User: The target is a DUF4019 domain-containing protein from Gammaproteobacteria: MKWVTVFLMSICSTLVYADSLLETSTEWLKLLDARAYRDGWNAAAPLLQSQVTEYEWATSVQAVRNPLGTLTARHLIKSTDHHELAAAPDGQYRILTFNSSFENKATATETVVLSKVNGQWLPAGYFVK
The starting nanobody, numbered sequentially along its chain, is: QVQLVESVGGLVQPGDSLRLSCAASGPNFSGYSMAWFRQVPGKEREFVSHINWAGSTDYADSVEGRFTISRDSAKRTVYLQMNTLAPEDTAAYYCAAGSPFVSNVDDPSSYRSWGQGTLVTVSS

Modelled complex:
């Protein structure tokens, strides 16, 4: 009985961790999908906010997203841990990669960078291929 | 902004490997996303590879599995390791730097800084 309880808690912890990262990325991406770019900037990590203004962010995301048209599908294909990045301050980072489809681009790859700040994962980058 | 200088390219035979480097100077190199593009005379500039500031990489389908992009922030350098080169890889190769936080990575208009280009010729 005690052993089974500990085993179930371990499984639940793993599932919550995965859901939390995916949920964070997906909720942020929904802001971009709705063209709520100001809300996207306000939800982002300090690393992003300190280096680009809300206006610059909104203009840049609009330029990336407008040619794509409306999102039609998105699913996560990869999640990787990073804690020593050659191009970034030392810290904890996650990179989530999605296969996505848009009205004007049938096959796209979306990459979301998350930065851990005070125990919380916050968005720090958005890239489309 | 940041200035980019590619290493000398070369003339190689099919199946050979070649490594290009791109030295960066100027402020905030560590914050840039970096890319390689290539161009054959008379054709549009073609995406090859991209690496963001967090180390995530992207490749064109035509080079995936053969080419590897990497960066060394201490040396302010981006590398392109090109393996199993074929005549269709013959082109001028350009290093490019773009926004650290948002980009359409395969679009040349996403990049504000470009190197002067270096020629790679794979004999036919």
């Amino acid at each position: 009985m005690k052993w089974v309880t500990v085993f179930l808690m371990s499984i639940c912890s793993t599932l919550v961790y995965a859901d939390s990262l995916l949920e964070t990325s997906t909720e942020w991406l929904k802001l971009l999908d709705a063209r709520a770019y100001r809300d996207g900037w306000n939800a982002a990590a300090p690393l992003l906010q300190s280096q680009v203004t809300e206006y610059e962010w909104a203009t840049s995301v609009q330029a990336v997203r407008n040619p794509l048209g409306t999102l039609t599908a998105r699913h996560l294909i990869k999640s990787t841990d990073h804690h020593e990045l050659a191009a970034a301050p030392d810290g904890q980072y996650r990179i989530l990669t999605f296969n996505s489809s848009f009205e004007n681009k049938a096959t796209a790859t979306e990459t979301v960078v998350l930065s851990k700040v005070n125990g919380q994962w916050l968005p720090a980058g958005y890239f489309v291929k | 902004q940041v200035q980019l200088v590619e290493s000398v390219g070369g003339l190689v035979q099919p199946g050979d490997s070649l490594r290009l480097s791109c030295a960066a100077s100027g402020p905030n190199f560590s914050g840039y996303s970096m890319a390689w593009f290539r161009q054959v005379p008379g054709k549009e500039r073609e995406f090859v590879s991209h690496i963001n500031w967090a180390g995530s990489t992207d490749y064109a389908d035509s080079v995936e599995g053969r080419f590897t992009i990497s960066r060394d922030s201490a040396k302010r350098t981006v590398y392109l390791q090109m393996n199993t080169l074929a005549p269709e890889d013959t082109a001028a190769y350009y290093c490019a730097a773009g926004s650290p936080f948002v980009s359409n990575v395969d679009d040349p208009s996403s990049y504000r800084s470009w190197g002067q280009g270096t020629l790679v010729t794979v004999s036919s």

Reply: All structures and binding changes here are computed predictions, not experimental observations.

User: Is N52Y favourable or unfavourable for binding?

Reply: Unfavourable, by prediction. In the binder's CDR2, N52 rests against target F127. Tyrosine keeps that contact and reaches target T111, but its ring may be too bulky here. The starting design remains the template, the best design so far, on which each mutant is built.

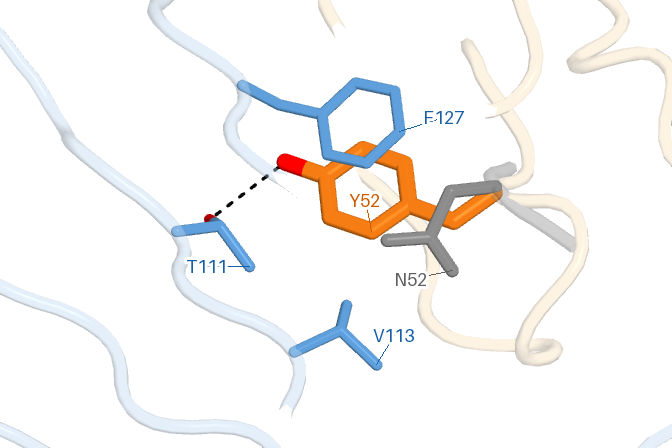
N52Y beside target T111, V113 and F127, with the old side chain gray, the new one orange and target residues blue. In every panel, a dashed line is a polar contact in that particular model; a bond that most other predictions lack is treated as absent in the text.

User: How does binding shift, if at all, with V102W?

Reply: It is predicted to shift downward. V102 in CDR3 sits against W57, S60, V61 and V64 of a target helix. Tryptophan picks up target V52 but loses V64, suggesting that compact valine fits this surface better.

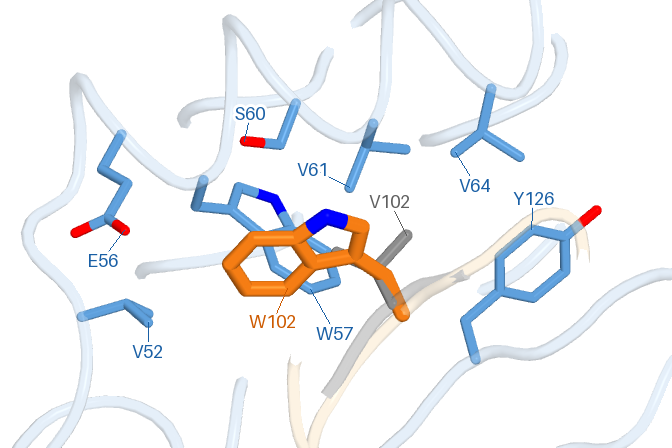
V102W with target V52, W57, S60, V61 and V64.

User: Does S30I weaken or strengthen the association?

Reply: Neither, in the model. Serine and isoleucine at this CDR1 position both touch target A87, so the added hydrophobic surface seems to offer little. The template keeps S30.

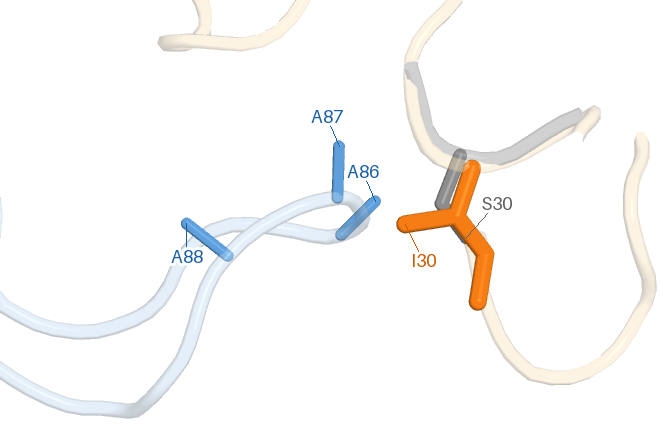
S30I near target A86, A87 and A88.

User: Is binding lower or higher after N52W?

Reply: Predicted binding is lower. Tryptophan adds target I95 and V113 to the F127 contact, but its binder neighbours pay: H50 loses target F127, W53 loses A124 and A54 loses V113. Despite some gains nearby, both large rings tried here appear to crowd the site.

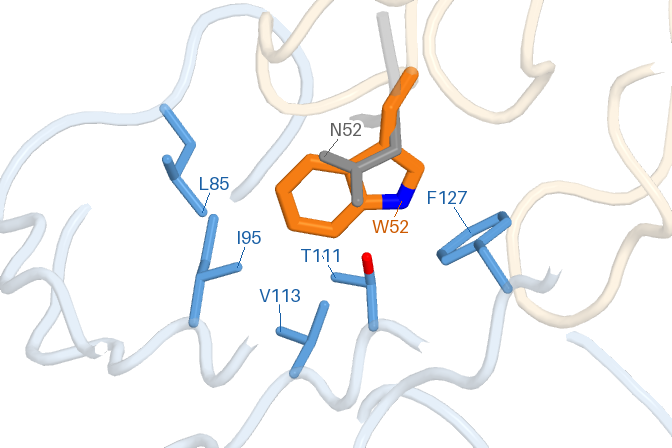
N52W among target I95, T111, V113 and F127.

User: Is F101E+V102M an improvement over the template?

Reply: No, it is a large predicted step backward. In the template, F101 of CDR3 lies against target L47, L48 and Q51 and forms a backbone hydrogen bond with Y126. The mutant cannot be placed reliably. A charge beside those leucines could be costly, but the pair does not separate the two mutations.

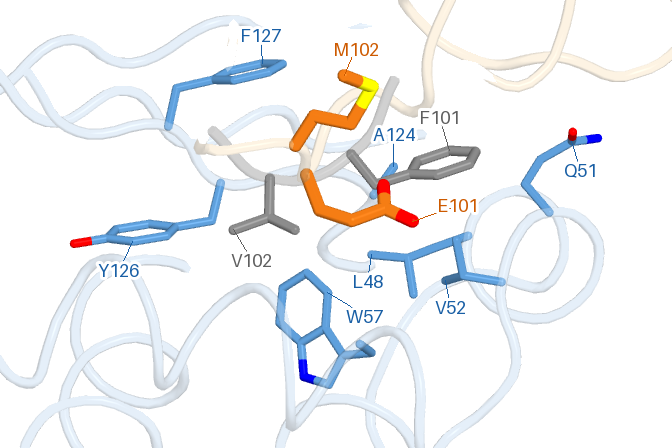
F101E+V102M with target L48, Q51, W57 and Y126.

User: State whether H50L is favourable or unfavourable.

Reply: Strongly unfavourable, as modelled. H50 in CDR2 leans on target F127. The leucine mutant has no dependable modelled arrangement, so a need for histidine's flat ring or polarity is only an inference.

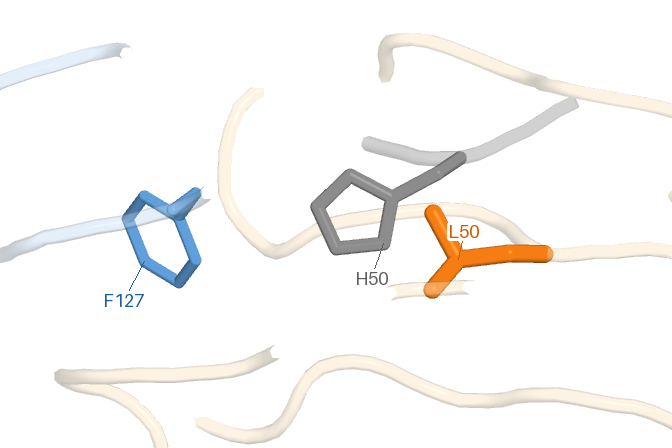
H50L and target F127.

User: Which way, if any, does binding move with S103F?

Reply: Sharply downward, by prediction. S103 in CDR3 pairs its backbone with target strand residues Y126 and V128 and touches F127. The mutant's placement is uncertain, but such close pairing plausibly leaves no room for a phenyl ring.

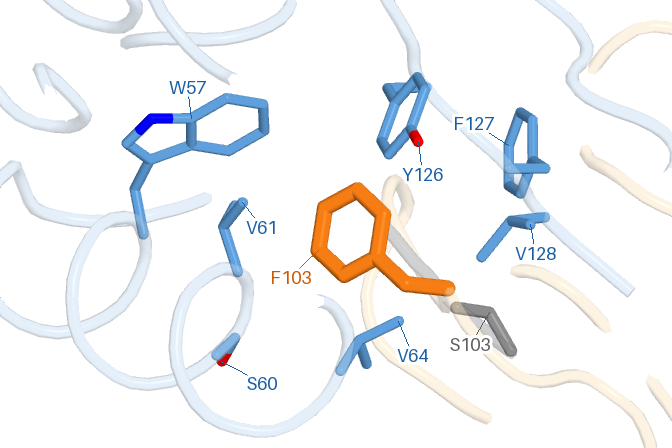
S103F with target V64, Y126, F127 and V128.

User: Does S99N weaken or strengthen the association?

Reply: It greatly strengthens the predicted association, and this mutant becomes the template. S99 in CDR3 only grazes target F127, while asparagine brushes both F127 and S60. Binder R71 and S103 lose their packing against target A87 and F127, respectively. These contacts do not explain so large a gain.

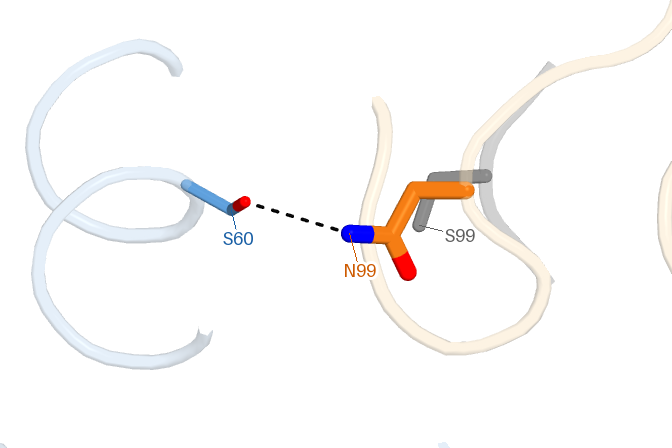
S99N near target S60.

User: Is binding lower or higher after V102M alone?

Reply: Much lower, as computed. Methionine keeps valine's contacts with the target helix and extends to target Y126. As with tryptophan, longer reach does not help, perhaps because a short, branched side chain already fills the space.

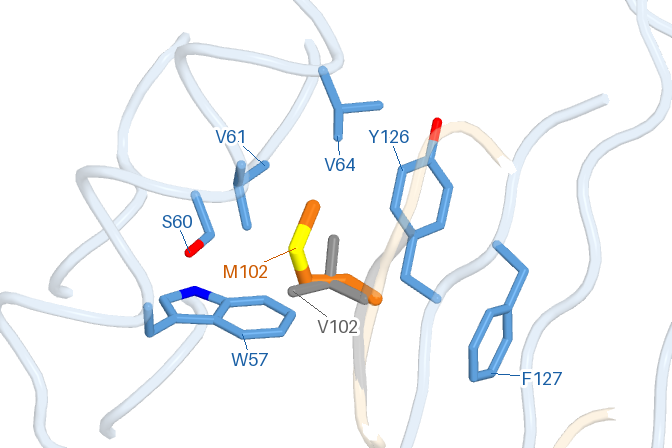
V102M with target W57, S60, V61, V64 and Y126.

User: Does W53F improve on the template?

Reply: Yes, it is a predicted improvement, and it joins S99N in the template. Both rings at this CDR2 position contact target L47, Y93, V113 and A124. The smaller one may settle more easily into this hydrophobic patch, and binder F47 now also meets target K129.

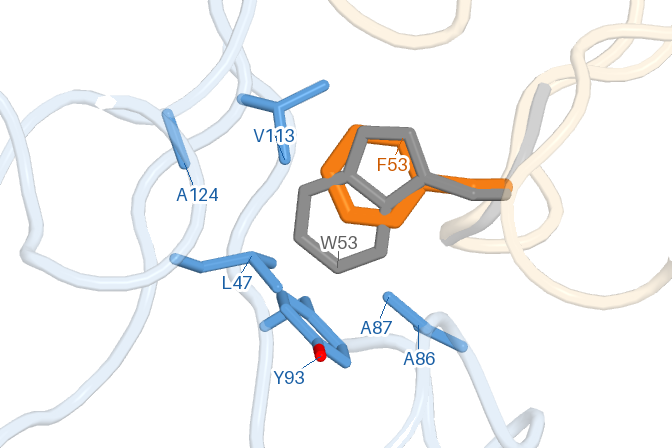
W53F among target L47, Y93, V113 and A124.

User: Is F101L favourable or unfavourable?

Reply: Very unfavourable, in the model. Leucine retains target L48 and Q51 and the backbone bond to Y126, but gives up L47 and V52. Binder A54 also loses a hydrogen bond to target H82. Hydrophobicity alone seems insufficient without the ring's reach.

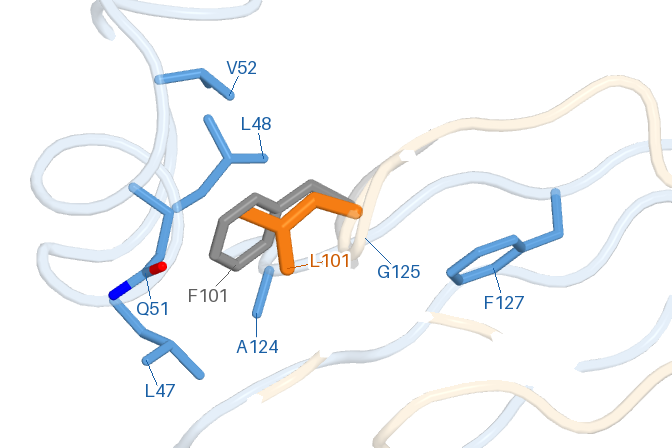
F101L beside target L47, L48, Q51 and V52.

User: How does binding shift, if at all, with F53H?

Reply: The predicted shift is downward. Histidine keeps target Y93 and V113, trades packing on A124 for a hydrogen bond to its backbone, and loses L47. The polar bond apparently does not repay the lost hydrophobic contact.

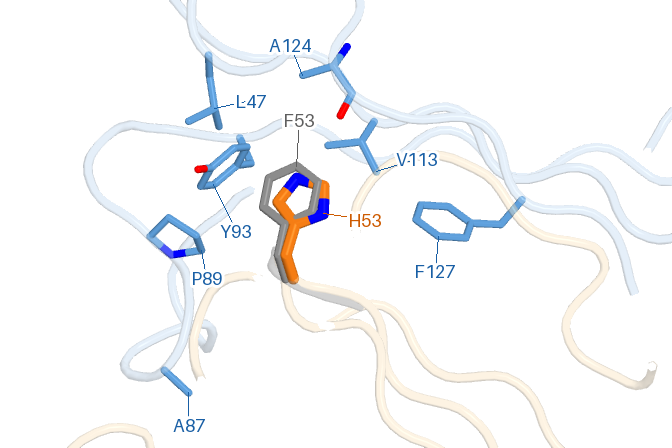
F53H with target L47, Y93, V113 and A124.

User: Does F53V+D58N weaken or strengthen the association?

Reply: It is expected to weaken it greatly. Valine leaves phenylalanine's whole patch and touches only target A87. N58 in CDR2 still meets target K129, but lacks aspartate's complementary charge. Either mutation, or both, could be responsible.

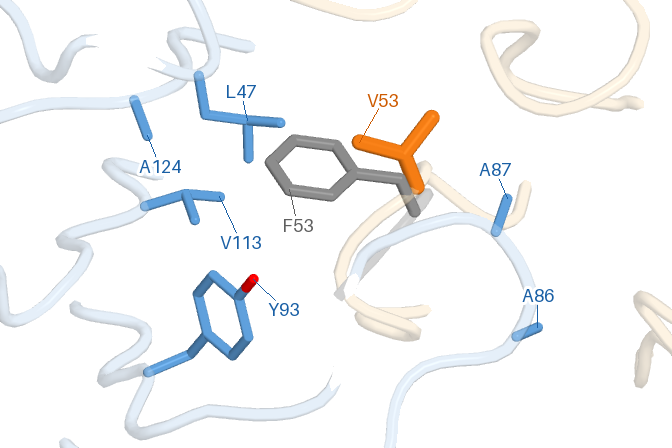
F53V with target L47, A87, Y93 and V113.

User: Is D58S+S103I an improvement over the template?

Reply: No, the model makes it a major setback. S58 nearly loses touch with target K129. I103 preserves the backbone bonds to target Y126 and V128 and adds contact with F127. Loss of charge pairing and crowding at the strand are both plausible causes.

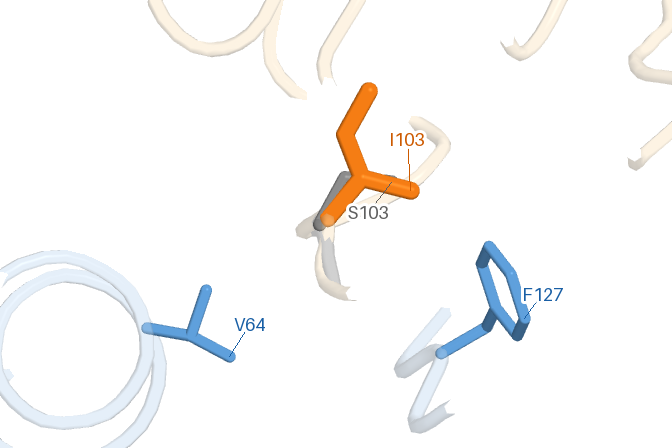
S103I near target V64 and F127.

User: State whether S56D+S103A is favourable or unfavourable.

Reply: Favourable by prediction, so both enter the template. D56 in CDR2 touches target I95, as serine does. A103 keeps the backbone pairing and regains contact with target F127. Binder N104 meets target V64, while binder F47 leaves K129. Alanine may suit the tight space, but neither mutation is tested alone.

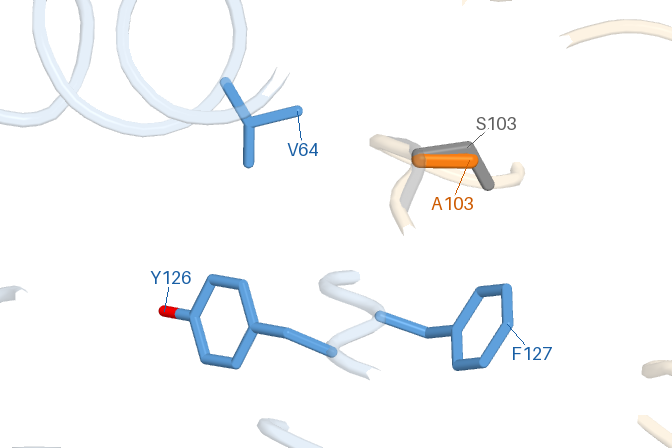
S103A beside target V64, Y126 and F127.

User: Which design is best overall?

Reply: The one carrying W53F+S56D+S99N+S103A, predicted to bind far better than the start: QVQLVESVGGLVQPGDSLRLSCAASGPNFSGYSMAWFRQVPGKEREFVSHINFAGDTDYADSVEGRFTISRDSAKRTVYLQMNTLAPEDTAAYYCAAGNPFVANVDDPSSYRSWGQGTLVTVSS

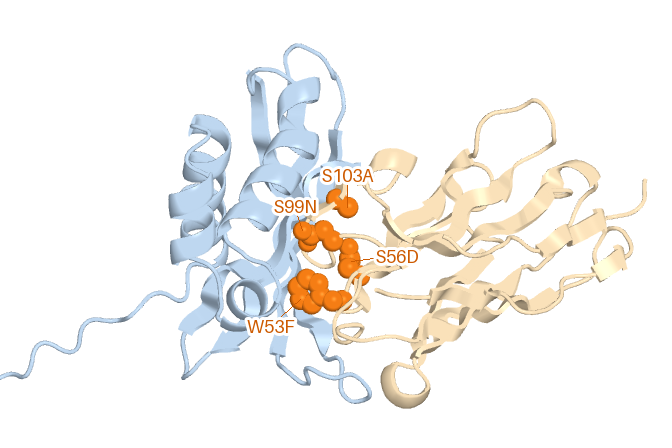
The final complex, with the target pale blue, the binder pale orange and the mutated side chains as orange spheres.

User: What does this target want from a binder?

Reply: The predictions favour a CDR3 whose backbone at 101, 103 and 105 pairs with target Y126 and V128, with closely fitted hydrophobic side chains nearby. These are phenylalanine at 101 against target L47, L48, Q51 and V52, valine at 102 against the W57 helix, and, from CDR2, phenylalanine at 53 against target L47, Y93, V113 and A124. Binder position 103 does best small, as alanine or serine.

They also favour asparagine at 99, which hydrogen bonds to target S60 in the final model, and keeping binder H50 and N52 beside target F127. Support for binder D56, and for D58 near target K129, comes only from paired mutations.

The predictions argue against large rings at 52 or 103, longer side chains at 102, leucine at 50 or 101, and histidine at 53. Fit appears to matter more than reaching additional target residues.